# Designing a minibinder for a Larsenimonas metallophosphoesterase

The target is a metallophosphoesterase family protein from Larsenimonas.

Target sequence: MAVYVISDTHFGHGNILRHRPEFESIEAHDRTITDRILSVCGKFDSLYILGDVVVYQPGMRYLEEIASQVGFLHIILGNHDNERKGSPALTEYLPLCKSIGAMKHYKNAWLTHAPIHPDELRGNINIHGHVHRSSIDDSRYINVSCEVLAYTPIDMARLVE

Starting binder: MKKLKEILIKIEGTILDIIEDLEDRIKENGDKNKKENKILDKIIDILLKIIKEIMKIIKKIDQ

Co-folded model of the target and the binder:
């Protein structure tokens, strides 16, 4: 049983393609990311998605597929979750996930959508998304945005103690 | 029915692109063009209703 993490799937978000030009369409984007997640995360594994999960309602079909095939789904909310009129209601996530929250402490890490202030690390590392291809020049911050991970979740055991 | 589902998903994508452009225009207008923003918001509501109906059809195809 492994625990995987990734951030910023942006399911259903056509304009994300302006920043992810390798995809021909939002349909190909969402399908590819779903397939890559399911290529590593199975029925006996847990998956954390650290926010900006589904931007428009039709993207929920991909999260539903993931939730049906992984052992446990955990969501940390991002700044774009439930931001738009066409976004899923937050209550639509509830039947799909084991947990949903704003931030989480996991071993020696804070799991958040956005990087947190250095003074709040308090001896922990920060596993986060939000900044996509950008980086913080500080080894305590670990960027797990889709673009950085080549759209494939990473085993949390490689990141934490 | 697989081809119909693919067409419907493409229609969803096109409508969502339009919705996002309208939301961006509302944001650009801010408080400076409230009458236009009300019209744009109404159009978004109509487009979202179409999205909901397409999603229902796709779910029935999947059953």
């Amino acid at each position: 049983m492994a625990v995987y993490v990734i951030s910023d799937t942006h399911f259903g978000h056509g304009n994300i393609l302006r920043h992810r030009p390798e995809f021909e369409s939002i349909e190909a984007h969402d399908r590819t990311i779903t397939d890559r997640i399911l290529s590593v995360c199975g029925k006996f594994d847990s998956l954390y998605i650290l926010g900006d999960v589904v931007v428009y309602q039709p993207g929920m079909r991909y999260l539903e597929e993931i939730a049906s095939q992984v052992g446990f789904l955990h969501i940390i909310l991002g700044n774009h979750d439930n931001e738009r009129k066409g976004s899923p209601a937050l209550t639509e996530y509830l039947p799909l996930c084991k947990s949903i929250g704003a931030m989480k402490h996991y071993k020696n890490a804070w799991l958040t959508h956005a990087p947190i202030h250095p003074d709040e690390l308090r001896g922990n590392i920060n596993i986060h998304g939000h900044v996509h291809r950008s980086s913080i020049d500080d080894s305590r911050y670990i960027n797990v945005s889709c673009e950085v991970l080549a759209y494939t979740p990473i085993d949390m055991a490689r990141l934490v103690e | 029915m697989k081809k119909l589902k693919e067409i419907l998903i493409k229609i969803e994508g096109t409508i969502l692109d339009i919705i996002e452009d309208l939301e961006d225009r509302i944001k650009e207008n801010g408080d400076k063009n409230k009458k236009e923003n009300k019209i744009l918001d109404k159009i978004i509501d109509i487009l979202l209703k179409i999205i909901k109906e397409i999603m229902k059809i796709i779910k029935k195809i999947d059953q």

All structures and binding outcomes here are computed predictions, with no laboratory measurement behind them.

## Design 1

Binder Lys10, on helix 1, only grazes target Glu27. What does K10R do?

Computed binding goes down. Arg10 keeps the positive charge and makes equally little contact with Glu27, so the contacts do not explain the loss. The starting binder remains the baseline.

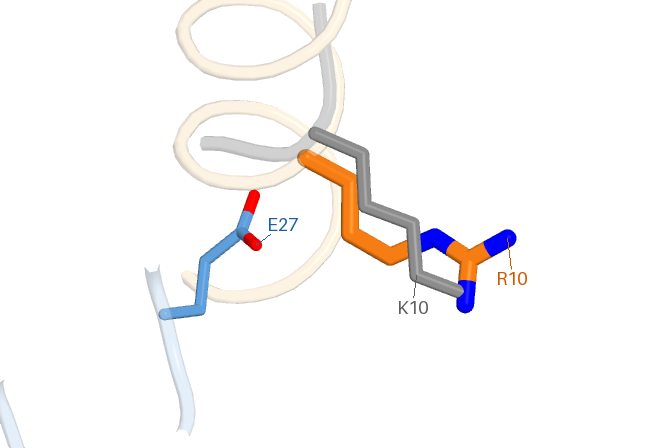
K10R beside target Glu27, with the old side chain gray, the new one orange and the target's residues blue. The close-ups each come from a single predicted structure, whose polar contacts are dashed; the description keeps to bonds found in a majority of the models.

## Design 2

Binder Leu16, on helix 1, rests against target Tyr56 and Pro58. How does L16F fare?

It is predicted to bind far worse, and Leu16 stays. The modelled pose is too uncertain to assign new contacts. A rigid ring may not fit the space that leucine fills.

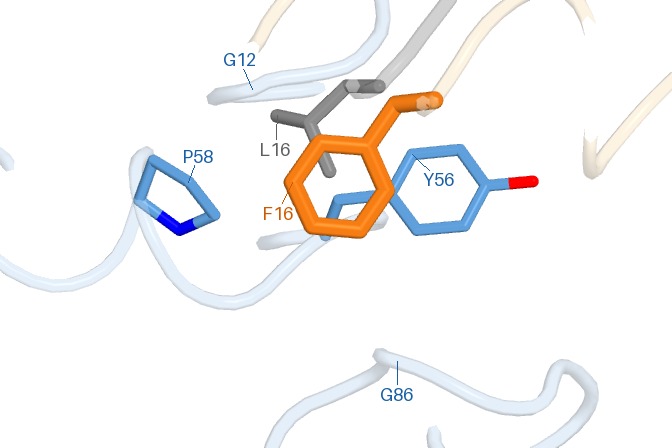
L16F with target Gly12, Tyr56, Pro58 and Gly86.

## Design 3

On helix 1, binder Glu12 touches target Pro58 and forms a salt bridge with target Arg61. What follows from E12Q?

Predicted affinity is lower, so the change is dropped. Gln12 still touches Pro58, but its neutral amide cannot form the salt bridge. The charge probably matters here, and a new bridge from binder Lys27 to target Glu83 does not compensate.

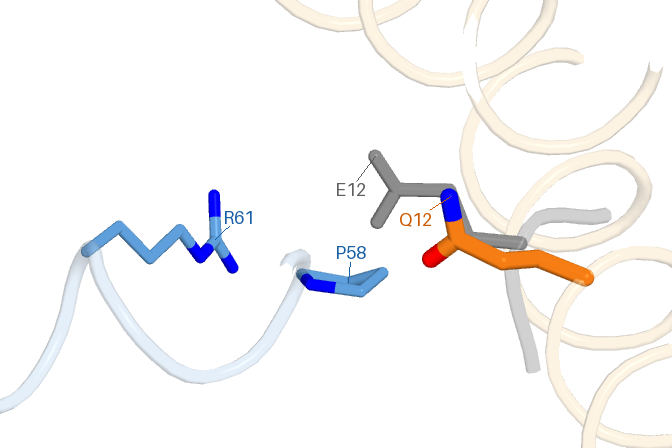
E12Q with target Pro58 and Arg61.

## Design 4

Binder Glu20, on helix 1, hydrogen-bonds to target His13 and Asn15, touches Tyr56 and pairs with Arg84. On helix 2, binder Asp45 forms a salt bridge with target Lys85. What is the effect of E20D/D45N?

The pair is computed to be unfavorable, and the baseline stands. The shorter Asp20 keeps the Arg84 bridge and hydrogen-bonds to Asn15 and Tyr56, but loses His13. Asn45 offers Lys85 only a hydrogen bond. Binder Glu23 loses its bond to Tyr56, while binder Lys27 pairs with target Glu83 but nears the like-charged Arg84. Either change could be responsible.

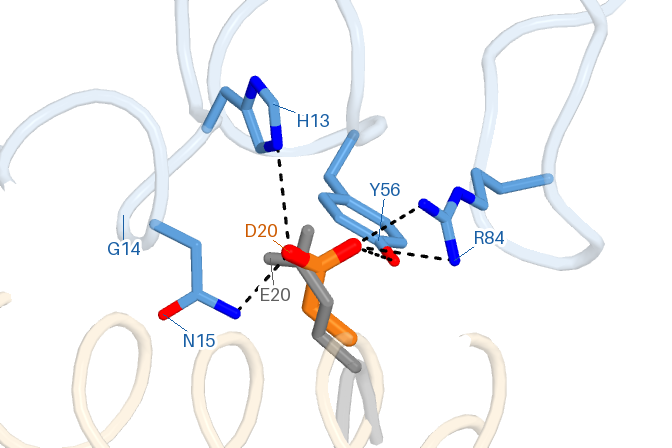
E20D with target His13, Gly14, Asn15, Tyr56 and Arg84.

## Design 5

Binder Glu12 pairs with target Arg61, and binder Asp41, on helix 2, with target Lys85. How does E12Q/D41S compare with the baseline?

Computed binding goes down, and neither change is kept. Gln12 retains target Pro58 and Ser41 hydrogen-bonds to Lys85, but both salt bridges vanish. Binder Lys5 also sits near the positive Arg61. The result agrees with design 3, though it leaves the separate effect of D41S unknown.

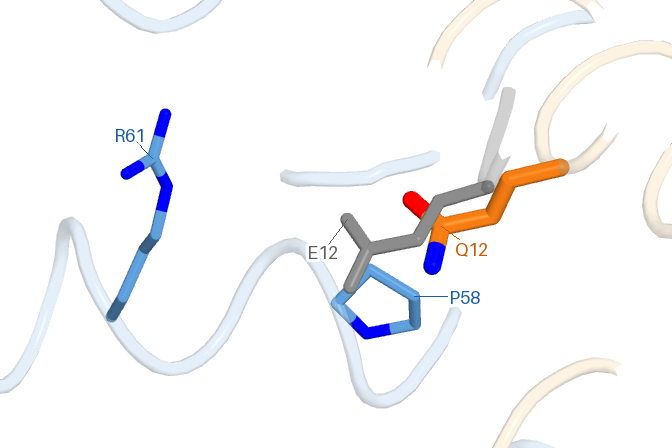
E12Q beside target Pro58 and Arg61.

## Design 6

Binder Asp17, on helix 1, makes only glancing contact with target Gly14. What happens with D17F?

Predicted affinity is higher, and D17F joins the baseline. Phe17 settles against Gly14. Glycine leaves its backbone exposed, and a flat, nonpolar ring probably covers that surface better than a small carboxylate that prefers water.

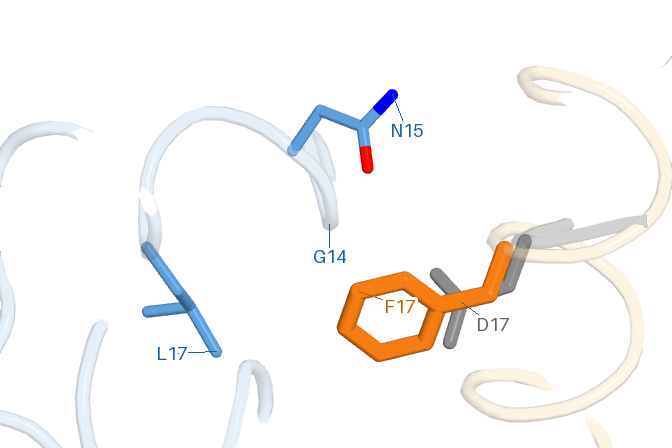
D17F with target Gly14, Asn15 and Leu17.

## Design 7

Binder Met55, on helix 2, lies against target Gln57 and Pro58. What does M55E do?

It is predicted to destabilize the complex, so Met55 stays. Glu55 keeps Pro58 and gains a salt bridge with target Arg61, but loses Gln57. Methionine's nonpolar packing appears to be worth more than the added charge pair.

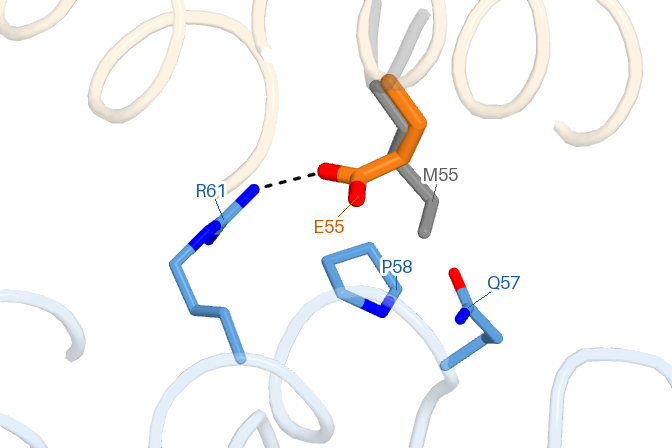
M55E with target Gln57, Pro58 and Arg61.

## Design 8

Binder Glu12 engages target Pro58 and Arg61, while binder Ile44, on helix 2, just brushes target Lys85. How does E12S/I44V turn out?

The design is predicted to bind far worse and is set aside. Ser12 has no lasting target contact, and Val44 remains marginal. Target Arg84 trades binder Glu23 for Asp24 as a partner, binder Asp21 loses its bridge to target Arg18, and binder Met55 leaves target Gln57. Losing Glu12 is a plausible cause, but I44V may contribute.

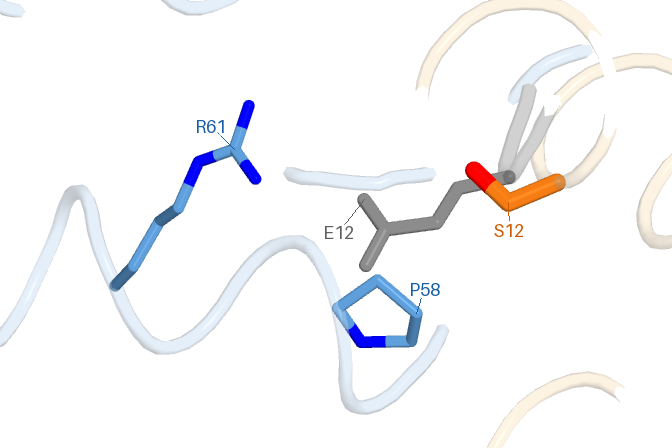
E12S with target Pro58 and Arg61.

## Design 9

Binder Glu23, on helix 1, hydrogen-bonds to target Tyr56 and pairs with Arg84. Binder Asp45 pairs with target Lys85. What comes of E23Q/D45W?

Predicted affinity is lower, leaving the baseline as it is. Gln23 keeps the Tyr56 bond and reaches the backbone of Lys85, while Trp45 hardly meets that lysine. Both salt bridges are gone, as is the contact of binder Ile19 with Tyr56. Removing two acids from beside a basic patch is the likely cost.

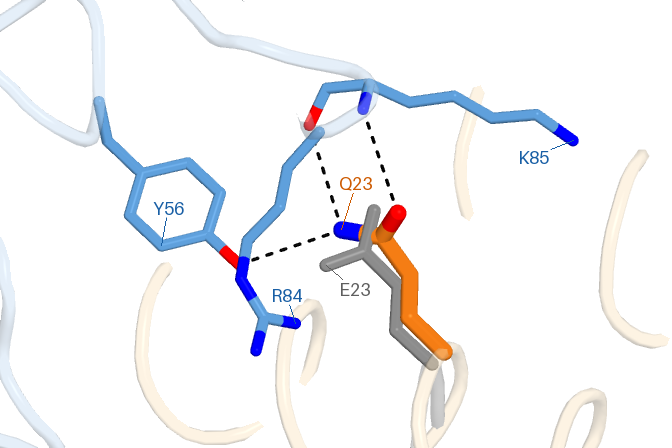
E23Q with target Tyr56, Arg84 and Lys85.

## Design 10

Binder Lys27, on helix 1, has no regular target partner, whereas binder Asp41 pairs with target Lys85. What is the result of K27E/D41P?

The combination is computed to be unfavorable and is not kept. Glu27 finds no partner, Pro41 only skims Lys85, and binder Glu20 gains target Gly14 but loses its bridge to Arg84. Proline removes a charge and may disturb helix 2, although its effect cannot be separated from that of K27E.

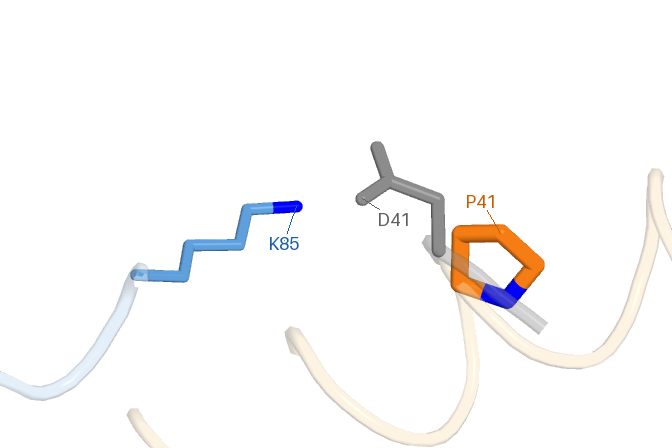
D41P beside target Lys85.

## Design 11

In the baseline, binder Glu20 hydrogen-bonds to target His13 and Asn15 and forms a salt bridge with Arg84. How does E20Y fare?

Computed binding goes down sharply, and the change is discarded. Tyr20 leans on His13 and Asn15 without the hydrogen bonds or the salt bridge. Its bulky ring probably crowds this polar site.

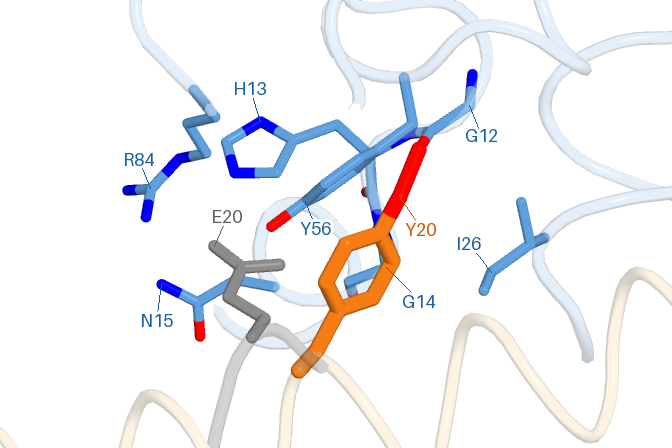
E20Y among target residues including His13, Asn15, Tyr56 and Arg84.

## Design 12

Binder Ile9, on helix 1, touches target Glu27. Binder Leu48, on helix 2, rests on target Lys85 and Gly86. What does I9M/L48F do?

The pair is predicted to stabilize the complex, and both changes enter the baseline. Met9 still touches Glu27, while Phe48 keeps both loop contacts and adds target Tyr56. Binder Leu16 and Phe17 gain target Ile26, though some contacts are lost, including that of Leu16 with target Pro58. The added aromatic packing may help, but neither change is tested alone.

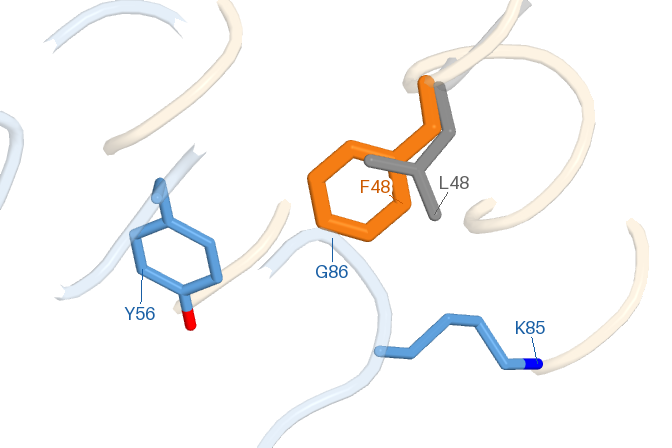
L48F with target Tyr56, Lys85 and Gly86.

## Design 13

Binder Glu23 now makes just a hydrogen bond to target Tyr56. What follows from E23D?

Predicted affinity is about the same, and the baseline keeps Glu23. The shorter Asp23 has no persistent target contact, which suggests that this hydrogen bond contributes little here.

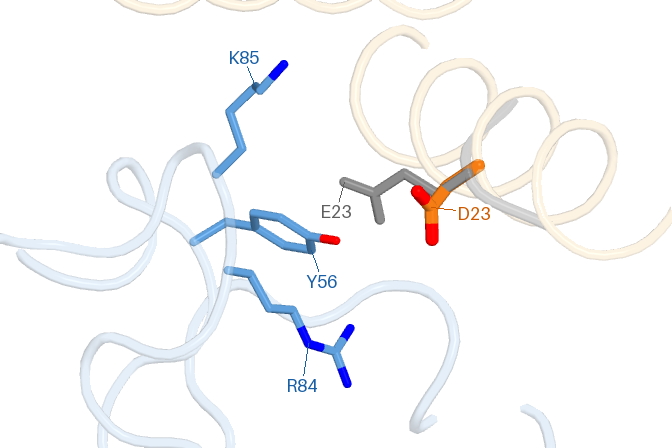
E23D with target Tyr56, Arg84 and Lys85.

## Design 14

Binder Lys10 now has a backbone hydrogen bond with target Glu27. What happens with K10L?

The design is predicted to bind worse, so Lys10 stays. Leu10 has no stable target contact, although binder Leu16 regains target Pro58 and binder Glu23 regains target Arg84. The lost bond may matter. Charge alone cannot explain the preference for lysine, since arginine also lowers computed binding.

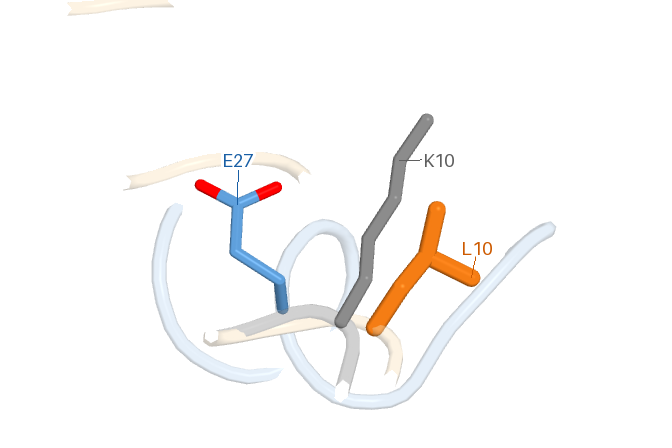
K10L beside target Glu27.

## Design 15

Binder Met55 still rests on target Gln57 and Pro58. With Met9 and Phe48 in place, what does M55E do?

Predicted affinity is much lower, and Met55 is retained. Glu55 again keeps Pro58 and exchanges Gln57 for a bridge to target Arg61. Binder Lys10 also loses its bond to target Glu27, and binder Leu16 and Phe17 leave target Ile26. These distant losses suggest that the binder shifts, which may explain the larger penalty.

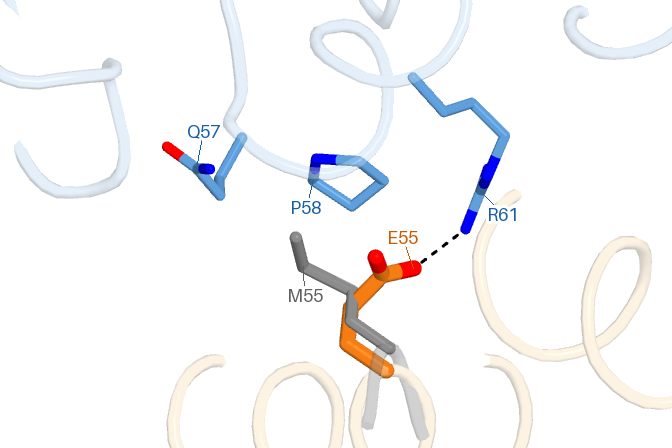
M55E beside target Gln57, Pro58 and Arg61.

## Design 16

Binder Glu20 hydrogen-bonds to target His13, Gly14 and Asn15, touches Tyr56 and pairs with Arg84. What is the effect of E20G?

Computed binding goes up, and the change is kept. Gly20 makes only a backbone hydrogen bond to Asn15. Binder Leu16 gains target Gly12 and Pro58, and binder Phe17 gains Asn15, while both lose target Ile26. Removing the side chain may let helix 1 sit closer and avoid the cost of burying a charge. That reading fits the large loss with tyrosine, and the loss in the design with a still-charged Asp20.

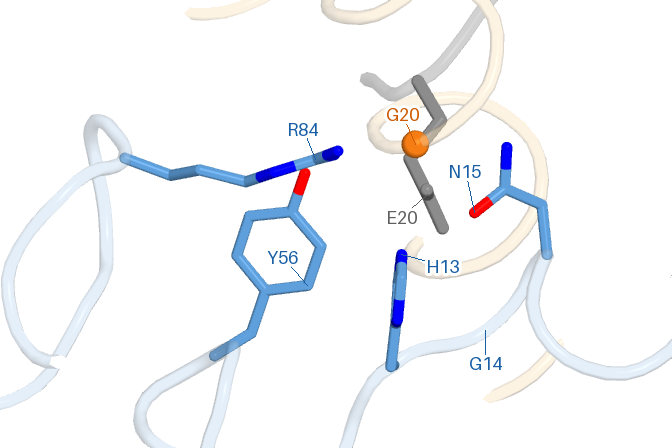
E20G with target His13, Gly14, Asn15, Tyr56 and Arg84.

## What this target wants from a binder

The best design is design 16, which carries I9M/D17F/E20G/L48F. It is predicted to bind far better than the start, and its interface is modelled with confidence.

Final binder: MKKLKEILMKIEGTILFIIGDLEDRIKENGDKNKKENKILDKIIDILFKIIKEIMKIIKKIDQ

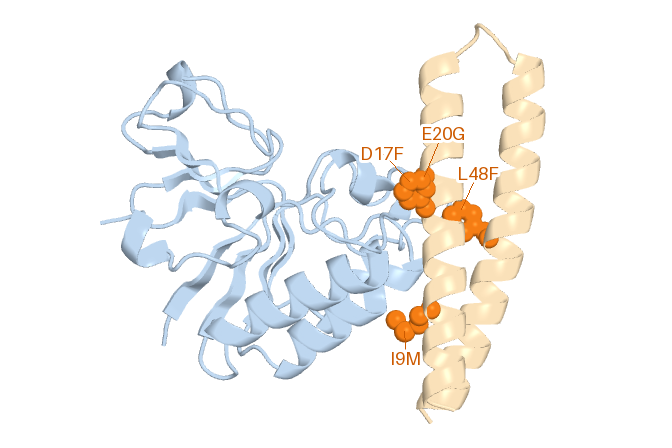
The final complex, with the target pale blue, the binder pale orange and side chains that differ from the start as orange spheres.

The predictions favor a nonpolar center, with binder Leu16, Ile19, Phe48, Ile51 and Met55 around target Tyr56 and Pro58. They also favor an aromatic ring at binder position 17, covering target Gly14, Asn15, Leu17 and Arg18, and glycine at binder position 20. Binder Met9 and Phe48 are supported only as a pair.

Around this center, the favored design sets binder acids against the target's basic residues: Glu12 with Arg61, Asp21 with Arg18, Asp24 with Arg84, and Asp41 and Asp45 with Lys85. Of these, only Glu12 is tested by a single change. Lysine is the preferred residue of those tried at binder position 10, while position 23 accepts either acid.

The predictions argue against phenylalanine at binder position 16, tyrosine at 20, a neutral residue at 12 and glutamate at 55. A salt bridge is not a gain in itself: computed binding goes down when M55E adds one and up when E20G removes one.